Substitutions in a nanobody against an Actinoplanes VOC domain protein

A phenylalanine, flanked on its strand by an arginine and a proline, lies at the heart of this site on a VOC domain-containing protein from Actinoplanes sp. TBRC 11911. The binder is a 116-residue nanobody. All structures and changes in binding described here come from computation, and none has been measured.

Target sequence: MQILRTLVRIVVDSLDDSLPLFEDLTDTTGIRFPYREWQIGIAQDFLLVQIPAGTGPAWVIQALCVVDELSETLQTLTDGGAEILRGPTDVPSGRNIIARHSDGMVIEYLLPNADMAKLLQTAG

Starting nanobody: QVQLQESGGGLVQAGGSLRLSCAASGNIDSIYAMGWYRQAPGKEREFVAGINGDYTSYADSVKGRFTISRDNAKNTVYLQMNSLKPEDTAVYYCAAYSLLTFRSYWGQGTQVTVSS

The two are predicted to dock like this:
Amino acid sequence: MQILRTLVRIVVDSLDDSLPLFEDLTDTTGIRFPYREWQIGIAQDFLLVQIPAGTGPAWVIQALCVVDELSETLQTLTDGGAEILRGPTDVPSGRNIIARHSDGMVIEYLLPNADMAKLLQTAG
Amino acid sequence: QVQLQESGGGLVQAGGSLRLSCAASGNIDSIYAMGWYRQAPGKEREFVAGINGDYTSYADSVKGRFTISRDNAKNTVYLQMNSLKPEDTAVYYCAAYSLLTFRSYWGQGTQVTVSS
Repeated sequence: MQILRTLVRIVVDSLDDSLPLFEDLTDTTGIRFPYREWQIGIAQDFLLVQIPAGTGPAWVIQALCVVDELSETLQTLTDGGAEILRGPTDVPSGRNIIARHSDGMVIEYLLPNADMAKLLQTAG
Repeated sequence: QVQLQESGGGLVQAGGSLRLSCAASGNIDSIYAMGWYRQAPGKEREFVAGINGDYTSYADSVKGRFTISRDNAKNTVYLQMNSLKPEDTAVYYCAAYSLLTFRSYWGQGTQVTVSS
């Protein structure tokens, strides 16, 4: 099991209002794209999510960790005393676990769908 | 490693149309989302349009005039620009976001000049 990437996940009201600060902080041009009903903005390791009003997430997720495997991830989380808030569950981007850690941090652990897992293997 | 090459820029009169193309090569299976950006002289680069599968999004300034599309068989993204205005004059950049590296990749840009 490896954490392939960690992104800081920030729910925002408007990408137009929020993304420029992170573009300035990272000195990058952020990339934007839609995902389902969401608008995603990414500057370096900051992942901003603009969600339609009244459809907010059940938890305030603070980080997204992309992993290459979920069974060992789940075992490691539970052995470490994390509370599993959701999952493993199928989502459009793959399969995820949402966990609350001992200090109260809520982190999403995402195994990308099978196509992404294959791509990660060939890049190795 | 993803390489992007824009083409289709040029000089056009206001009210005219252009179609930009962005061909992707390299590790193209890693590309999750693509988009178009532009930079006018003395200004910062700004978002124009994004595409992710069947989902598309547009900056307010171009909605109804520009259309982004993708041909997966050719690994090419297009920007159809209609009803062009002088304020659309800019270098247009293609960008891709990779789920393998979690990085964005950028083309070198193509100049679009709209004369009044």

Numbering runs sequentially along each chain and follows no antibody scheme. At the start, the binder's Tyr32, Ala33, Asn52 and Tyr97 surround the target's Phe33, while CDR3 reaches the target's Arg5. Every substitution is in the binder, and each variant is built on and compared with the best design so far.

1. Thr101 to Lys gives a poorer predicted binder. This CDR3 threonine makes a backbone hydrogen bond to the target's Arg5, whereas the lysine variant cannot be placed reliably. A positive charge may be unwelcome so near an arginine. The starting design stays.

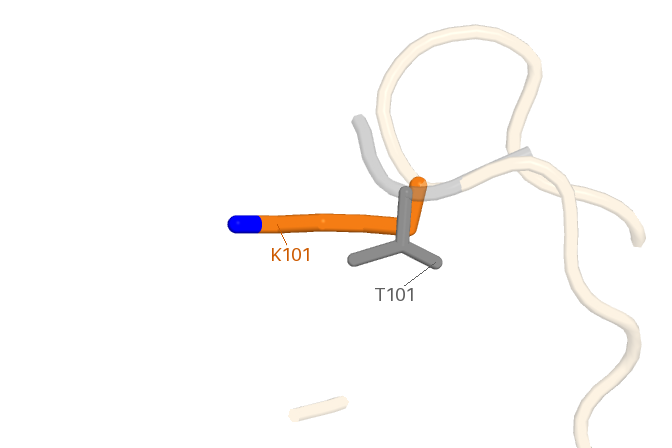
Thr101 to Lys, with the old side chain gray and the new one orange; target residues, blue in these close-ups, are too distant to be drawn here. These views use one predicted model apiece and draw its polar contacts as dashes; the text goes by what most predictions agree on, which may be fewer bonds.

2. With Gly50 to Arg, computed binding goes down sharply. The CDR2 glycine only grazes the target's Arg32 and Pro34, and the variant has no dependable pose. There is probably little room for a long, positive side chain against this strand.

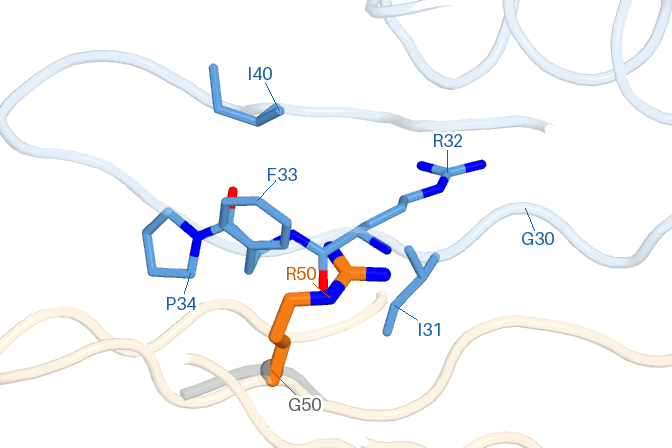
Gly50 to Arg, laid onto the earlier pose, with target residues Gly30 to Pro34 and Ile40.

3. Phe102 to Tyr is predicted to bind worse. The CDR3 phenylalanine rests against the target's Arg5 and Val66, and its backbone hydrogen bonds to Arg5. With tyrosine the placement becomes uncertain, perhaps because the added hydroxyl is hard to accommodate.

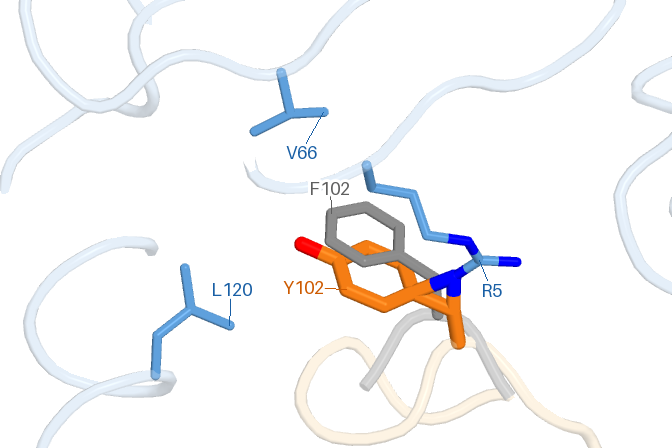
Phe102 to Tyr, with the target's Arg5, Val66 and Leu120.

4. Tyr55 to Arg is far inferior by the computed score. The CDR2 tyrosine lies along the target's Pro34 and Arg36, and no trustworthy complex emerges without it here. The new arginine plausibly repels Arg36 and covers the proline poorly.

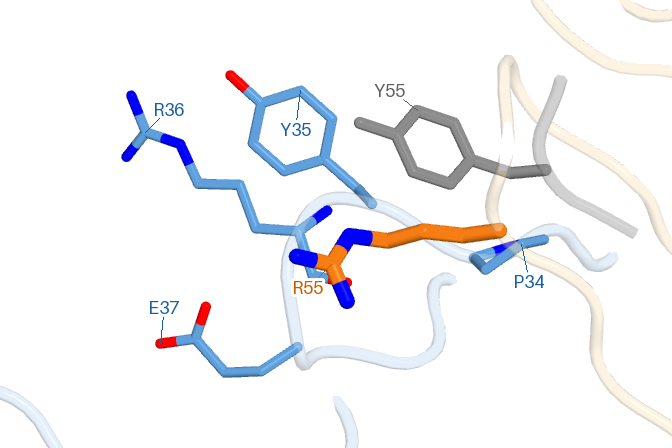
Tyr55 to Arg, with the target's Pro34, Tyr35, Arg36 and Glu37.

5. Phe102 to Val makes a much poorer predicted binder, with no reliable pose. Valine is nonpolar but short and branched, so it may neither span the target's Arg5 and Val66 as the ring does nor suit the shape of the loop.

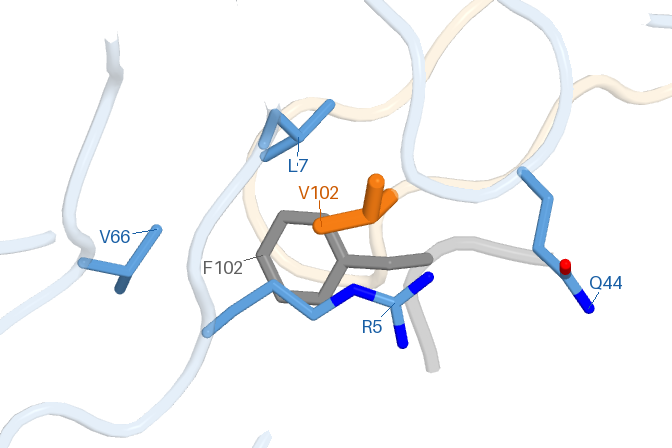
Phe102 to Val, with the target's Arg5, Leu7, Gln44 and Val66.

6. Changing Tyr97 to Lys lowers computed binding steeply. This CDR3 ring sits against the target's Ile31, Phe33 and Ile42, a hydrophobic cluster. The lysine variant finds no convincing position, which fits the expected cost of replacing a broad ring with a buried charge.

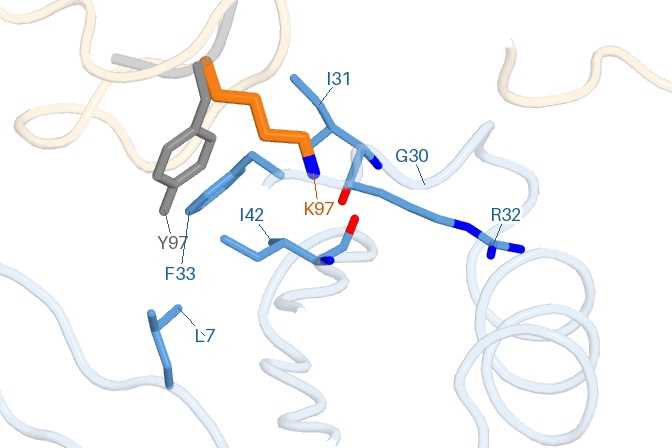
Tyr97 to Lys, laid onto the earlier pose, with target residues including Ile31, Phe33 and Ile42.

7. Ser30 to Tyr together with Ala96 to Gly is predicted to bind worse. Ser30 in CDR1 has no lasting contact, Ala96 in CDR3 just brushes the target's Ile31, and the variant's pose is uncertain. These contacts do not explain the loss, and neither substitution can be singled out.

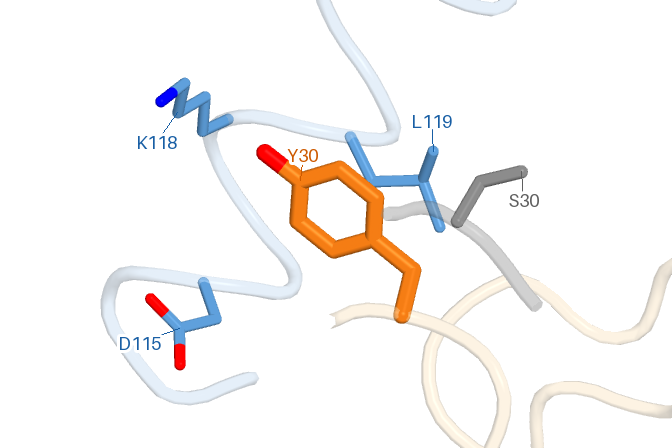
Ser30 to Tyr, with the target's Asp115, Lys118 and Leu119.

8. Ala33 to Pro combined with Gly50 to Arg is much inferior by the computed score. The CDR1 alanine touches the target's Phe33, the glycine lies near its Arg32 and Pro34, and the variant cannot be positioned with confidence. Arg50 alone already causes a large predicted loss, so the proline's effect is unknown.

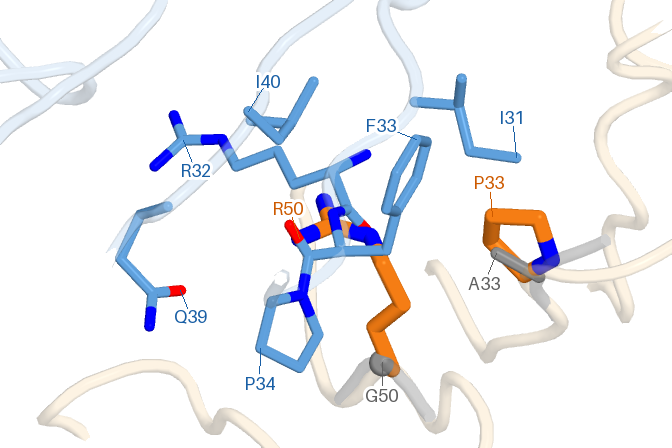
Ala33 to Pro and Gly50 to Arg, laid onto the earlier pose, with the target's Ile31 to Pro34, Gln39 and Ile40.

9. For Ser57 to Pro, computed binding falls a long way. The CDR2 serine sits against the target's Pro34, and the variant yields no credible arrangement. Proline removes a hydroxyl and a backbone hydrogen bond donor, and may distort this part of the binder. The starting design is still the best so far.

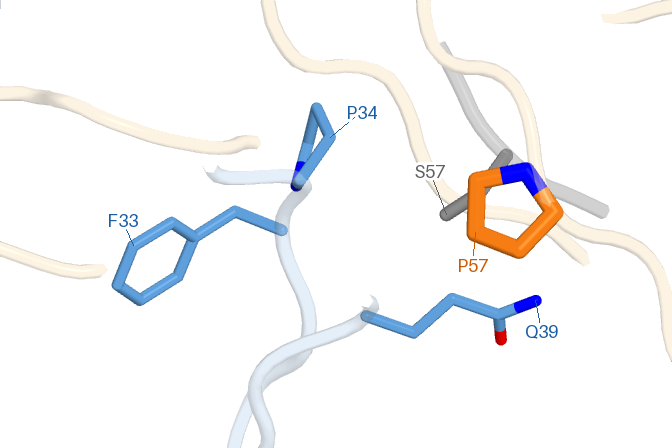
Ser57 to Pro, with the target's Phe33, Pro34 and Gln39.

10. Tyr55 to Leu is a better predicted binder. Leucine keeps the contacts with the target's Pro34 and Arg36 and adds Tyr35. A compact, uncharged side chain seems to fit this stretch better than tyrosine or arginine. Elsewhere, the binder's Tyr97 loses touch with the target's Phe33 and its Thr101 loses the bond to Arg5, but its Arg103 is no longer close to that like charge, which may also help. Leu55 is carried forward.

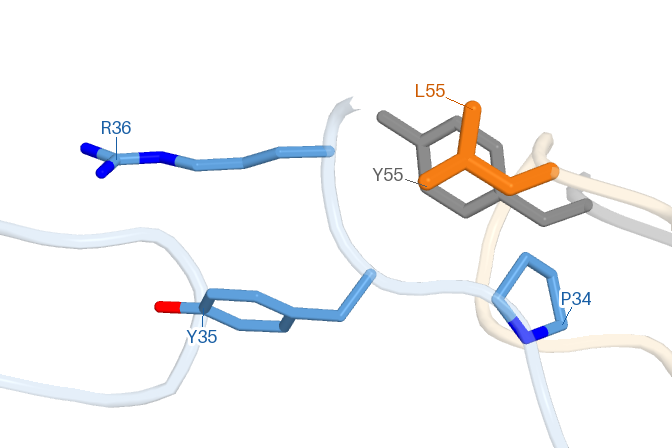
Tyr55 to Leu, with the target's Pro34, Tyr35 and Arg36.

11. Phe102 to Asp is predicted to bind far worse. The ring's contacts with the target's Arg5 and Val66 give way to an unresolved pose. Although aspartate could in principle pair with Arg5, it offers little nonpolar surface and may be repelled by the target's nearby Asp45.

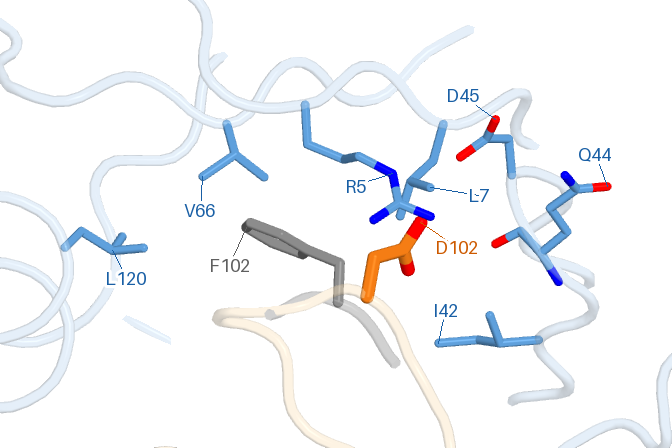
Phe102 to Asp, laid onto the earlier pose, with target residues including Arg5, Asp45 and Val66.

12. Ser104 to Asn sends computed binding well down. The small CDR3 serine nestles against the target's Ile31, while the asparagine variant lacks a reliable fit. A larger polar group probably crowds this hydrophobic spot.

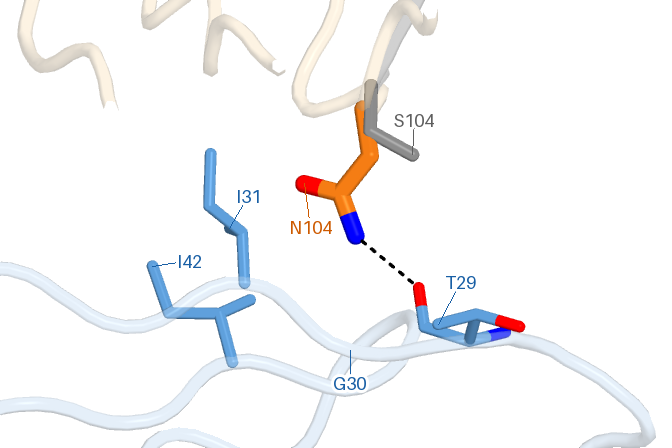
Ser104 to Asn, with the target's Thr29, Gly30, Ile31 and Ile42.

13. Asp29 to Met is superior by the computed score. The CDR1 aspartate lies against the target's Leu119, and methionine meets Ala117 in the same helical segment instead. Both partners are nonpolar, so trading a charge for a flexible hydrophobic chain is a likely source of the gain. Met29 joins Leu55 in the best design so far.

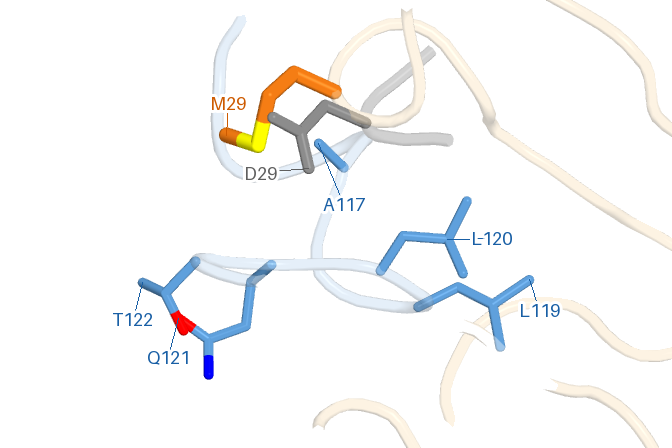
Asp29 to Met, with the target's Ala117 and Leu119 to Thr122.

14. Phe102 to Pro together with Ser104 to Ala is predicted to bind better. The pose shifts: Phe102 touched the target's Arg5, Val66 and Pro112, whereas proline leans on Gln44 and gives up the backbone bond to Arg5. That arginine gains hydrogen bonds from the binder's Tyr97 and the backbone of its Leu99. Ala104 keeps the contact with the target's Ile31. Proline may set the loop in a useful shape and alanine may suit the isoleucine, but the credit cannot be divided. Both are kept.

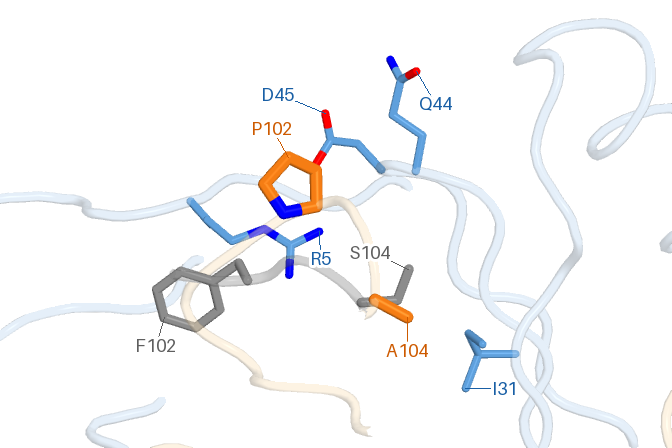
Phe102 to Pro and Ser104 to Ala, with the old binder laid onto the new pose and the target's Arg5, Ile31, Gln44 and Asp45.

15. Ser30 to Asp leaves computed binding about the same. Serine now skims the target's Met116, and aspartate only skims Ala117. The position appears too peripheral for this charge to matter, and Ser30 stays.

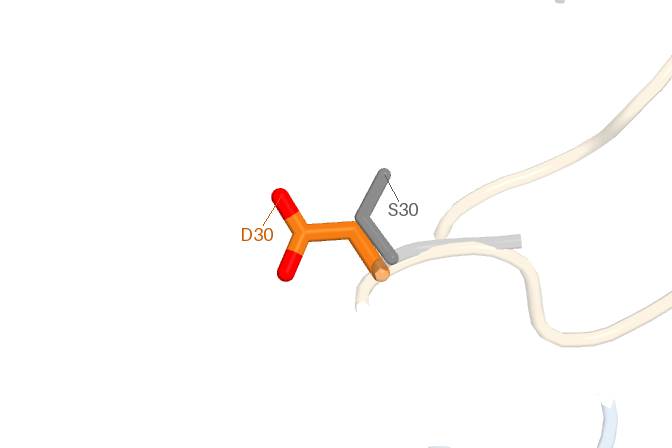
Ser30 to Asp, with no target residue near enough to be drawn.

16. Pro102 to Gln is a far poorer predicted binder. In place of proline's contact with the target's Gln44, glutamine lies against Arg5 and Val66 and bonds to Arg5 through its backbone, much as phenylalanine did. The binder's Ser30 gains contact with the target's Met116, but the bonds from its Tyr97 and Leu99 to Arg5 disappear. This suggests that proline matters through the loop arrangement it supports, and it is retained.

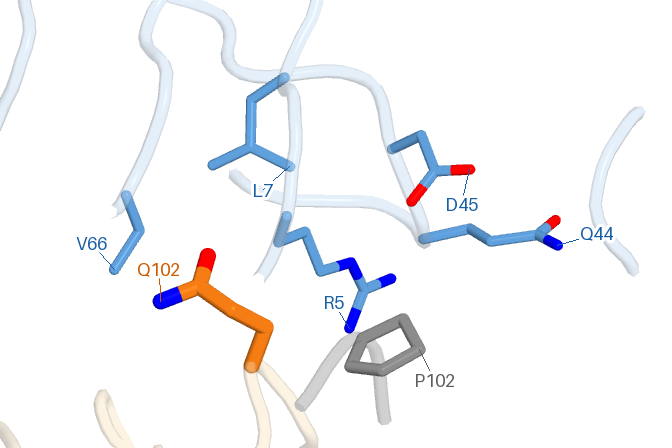
Pro102 to Gln, with the target's Arg5, Leu7, Gln44, Asp45 and Val66.

17. With Leu99 to Met, predicted binding is essentially unchanged. Both CDR3 residues make the backbone hydrogen bond to the target's Arg5, and methionine also reaches Leu110 and Pro112. The added contacts bring no clear benefit, so Leu99 remains.

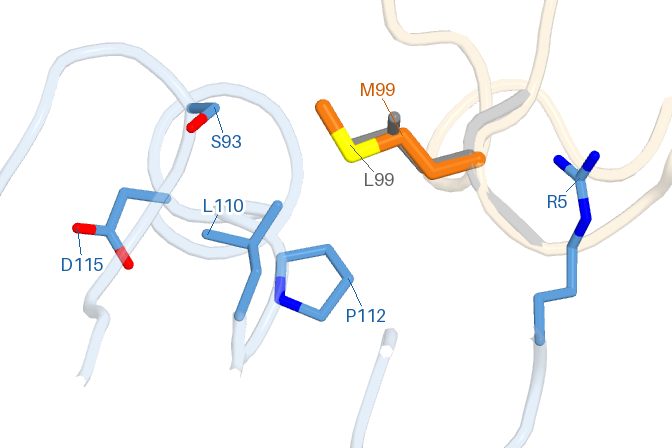
Leu99 to Met, with the target's Arg5, Ser93, Leu110, Pro112 and Asp115.

The best design overall carries Asp29 to Met, Tyr55 to Leu, Phe102 to Pro and Ser104 to Ala. It is predicted to bind far better than the starting nanobody, and its interface is modelled with confidence.

Final nanobody: QVQLQESGGGLVQAGGSLRLSCAASGNIMSIYAMGWYRQAPGKEREFVAGINGDLTSYADSVKGRFTISRDNAKNTVYLQMNSLKPEDTAVYYCAAYSLLTPRAYWGQGTQVTVSS

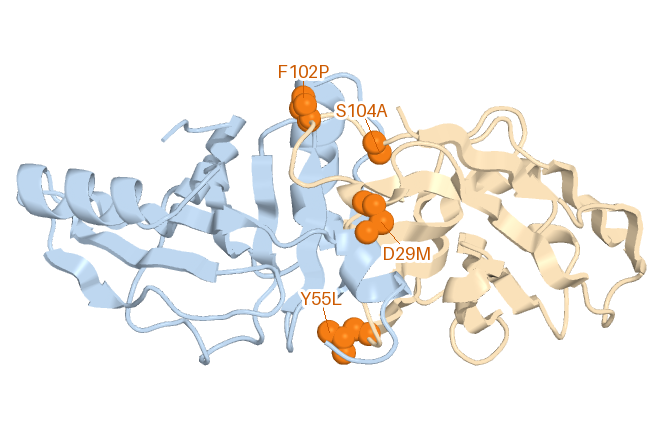
The final complex, with the target pale blue, the binder pale orange and the side chains that differ from the start as orange spheres.

The predictions favor a binder that covers the target's Ile31 to Arg36 with largely uncharged side chains. The binder's Tyr97 lies over the target's Ile31, Phe33 and Ile42, helped at Phe33 by the binder's Tyr32 and Ala33. Its Tyr37 and Asn52 hydrogen bond to the target backbone at Arg32 and Pro34. Small residues suit binder positions 50, 57 and 104, while hydrophobic ones suit position 55, beside the target's Tyr35, and position 29, beside its Ala117.

At the target's Arg5, the models prefer hydrogen bonds from the binder's Tyr97 and the backbone of Leu99 and Thr101, in a loop carrying Pro102 and Ala104. They disfavor positive charges at binder positions 50, 55, 97 and 101, proline at 57, asparagine at 104, and tyrosine, valine, aspartate or glutamine at 102. Extra contacts alone, as with methionine at 99, need not improve predicted binding.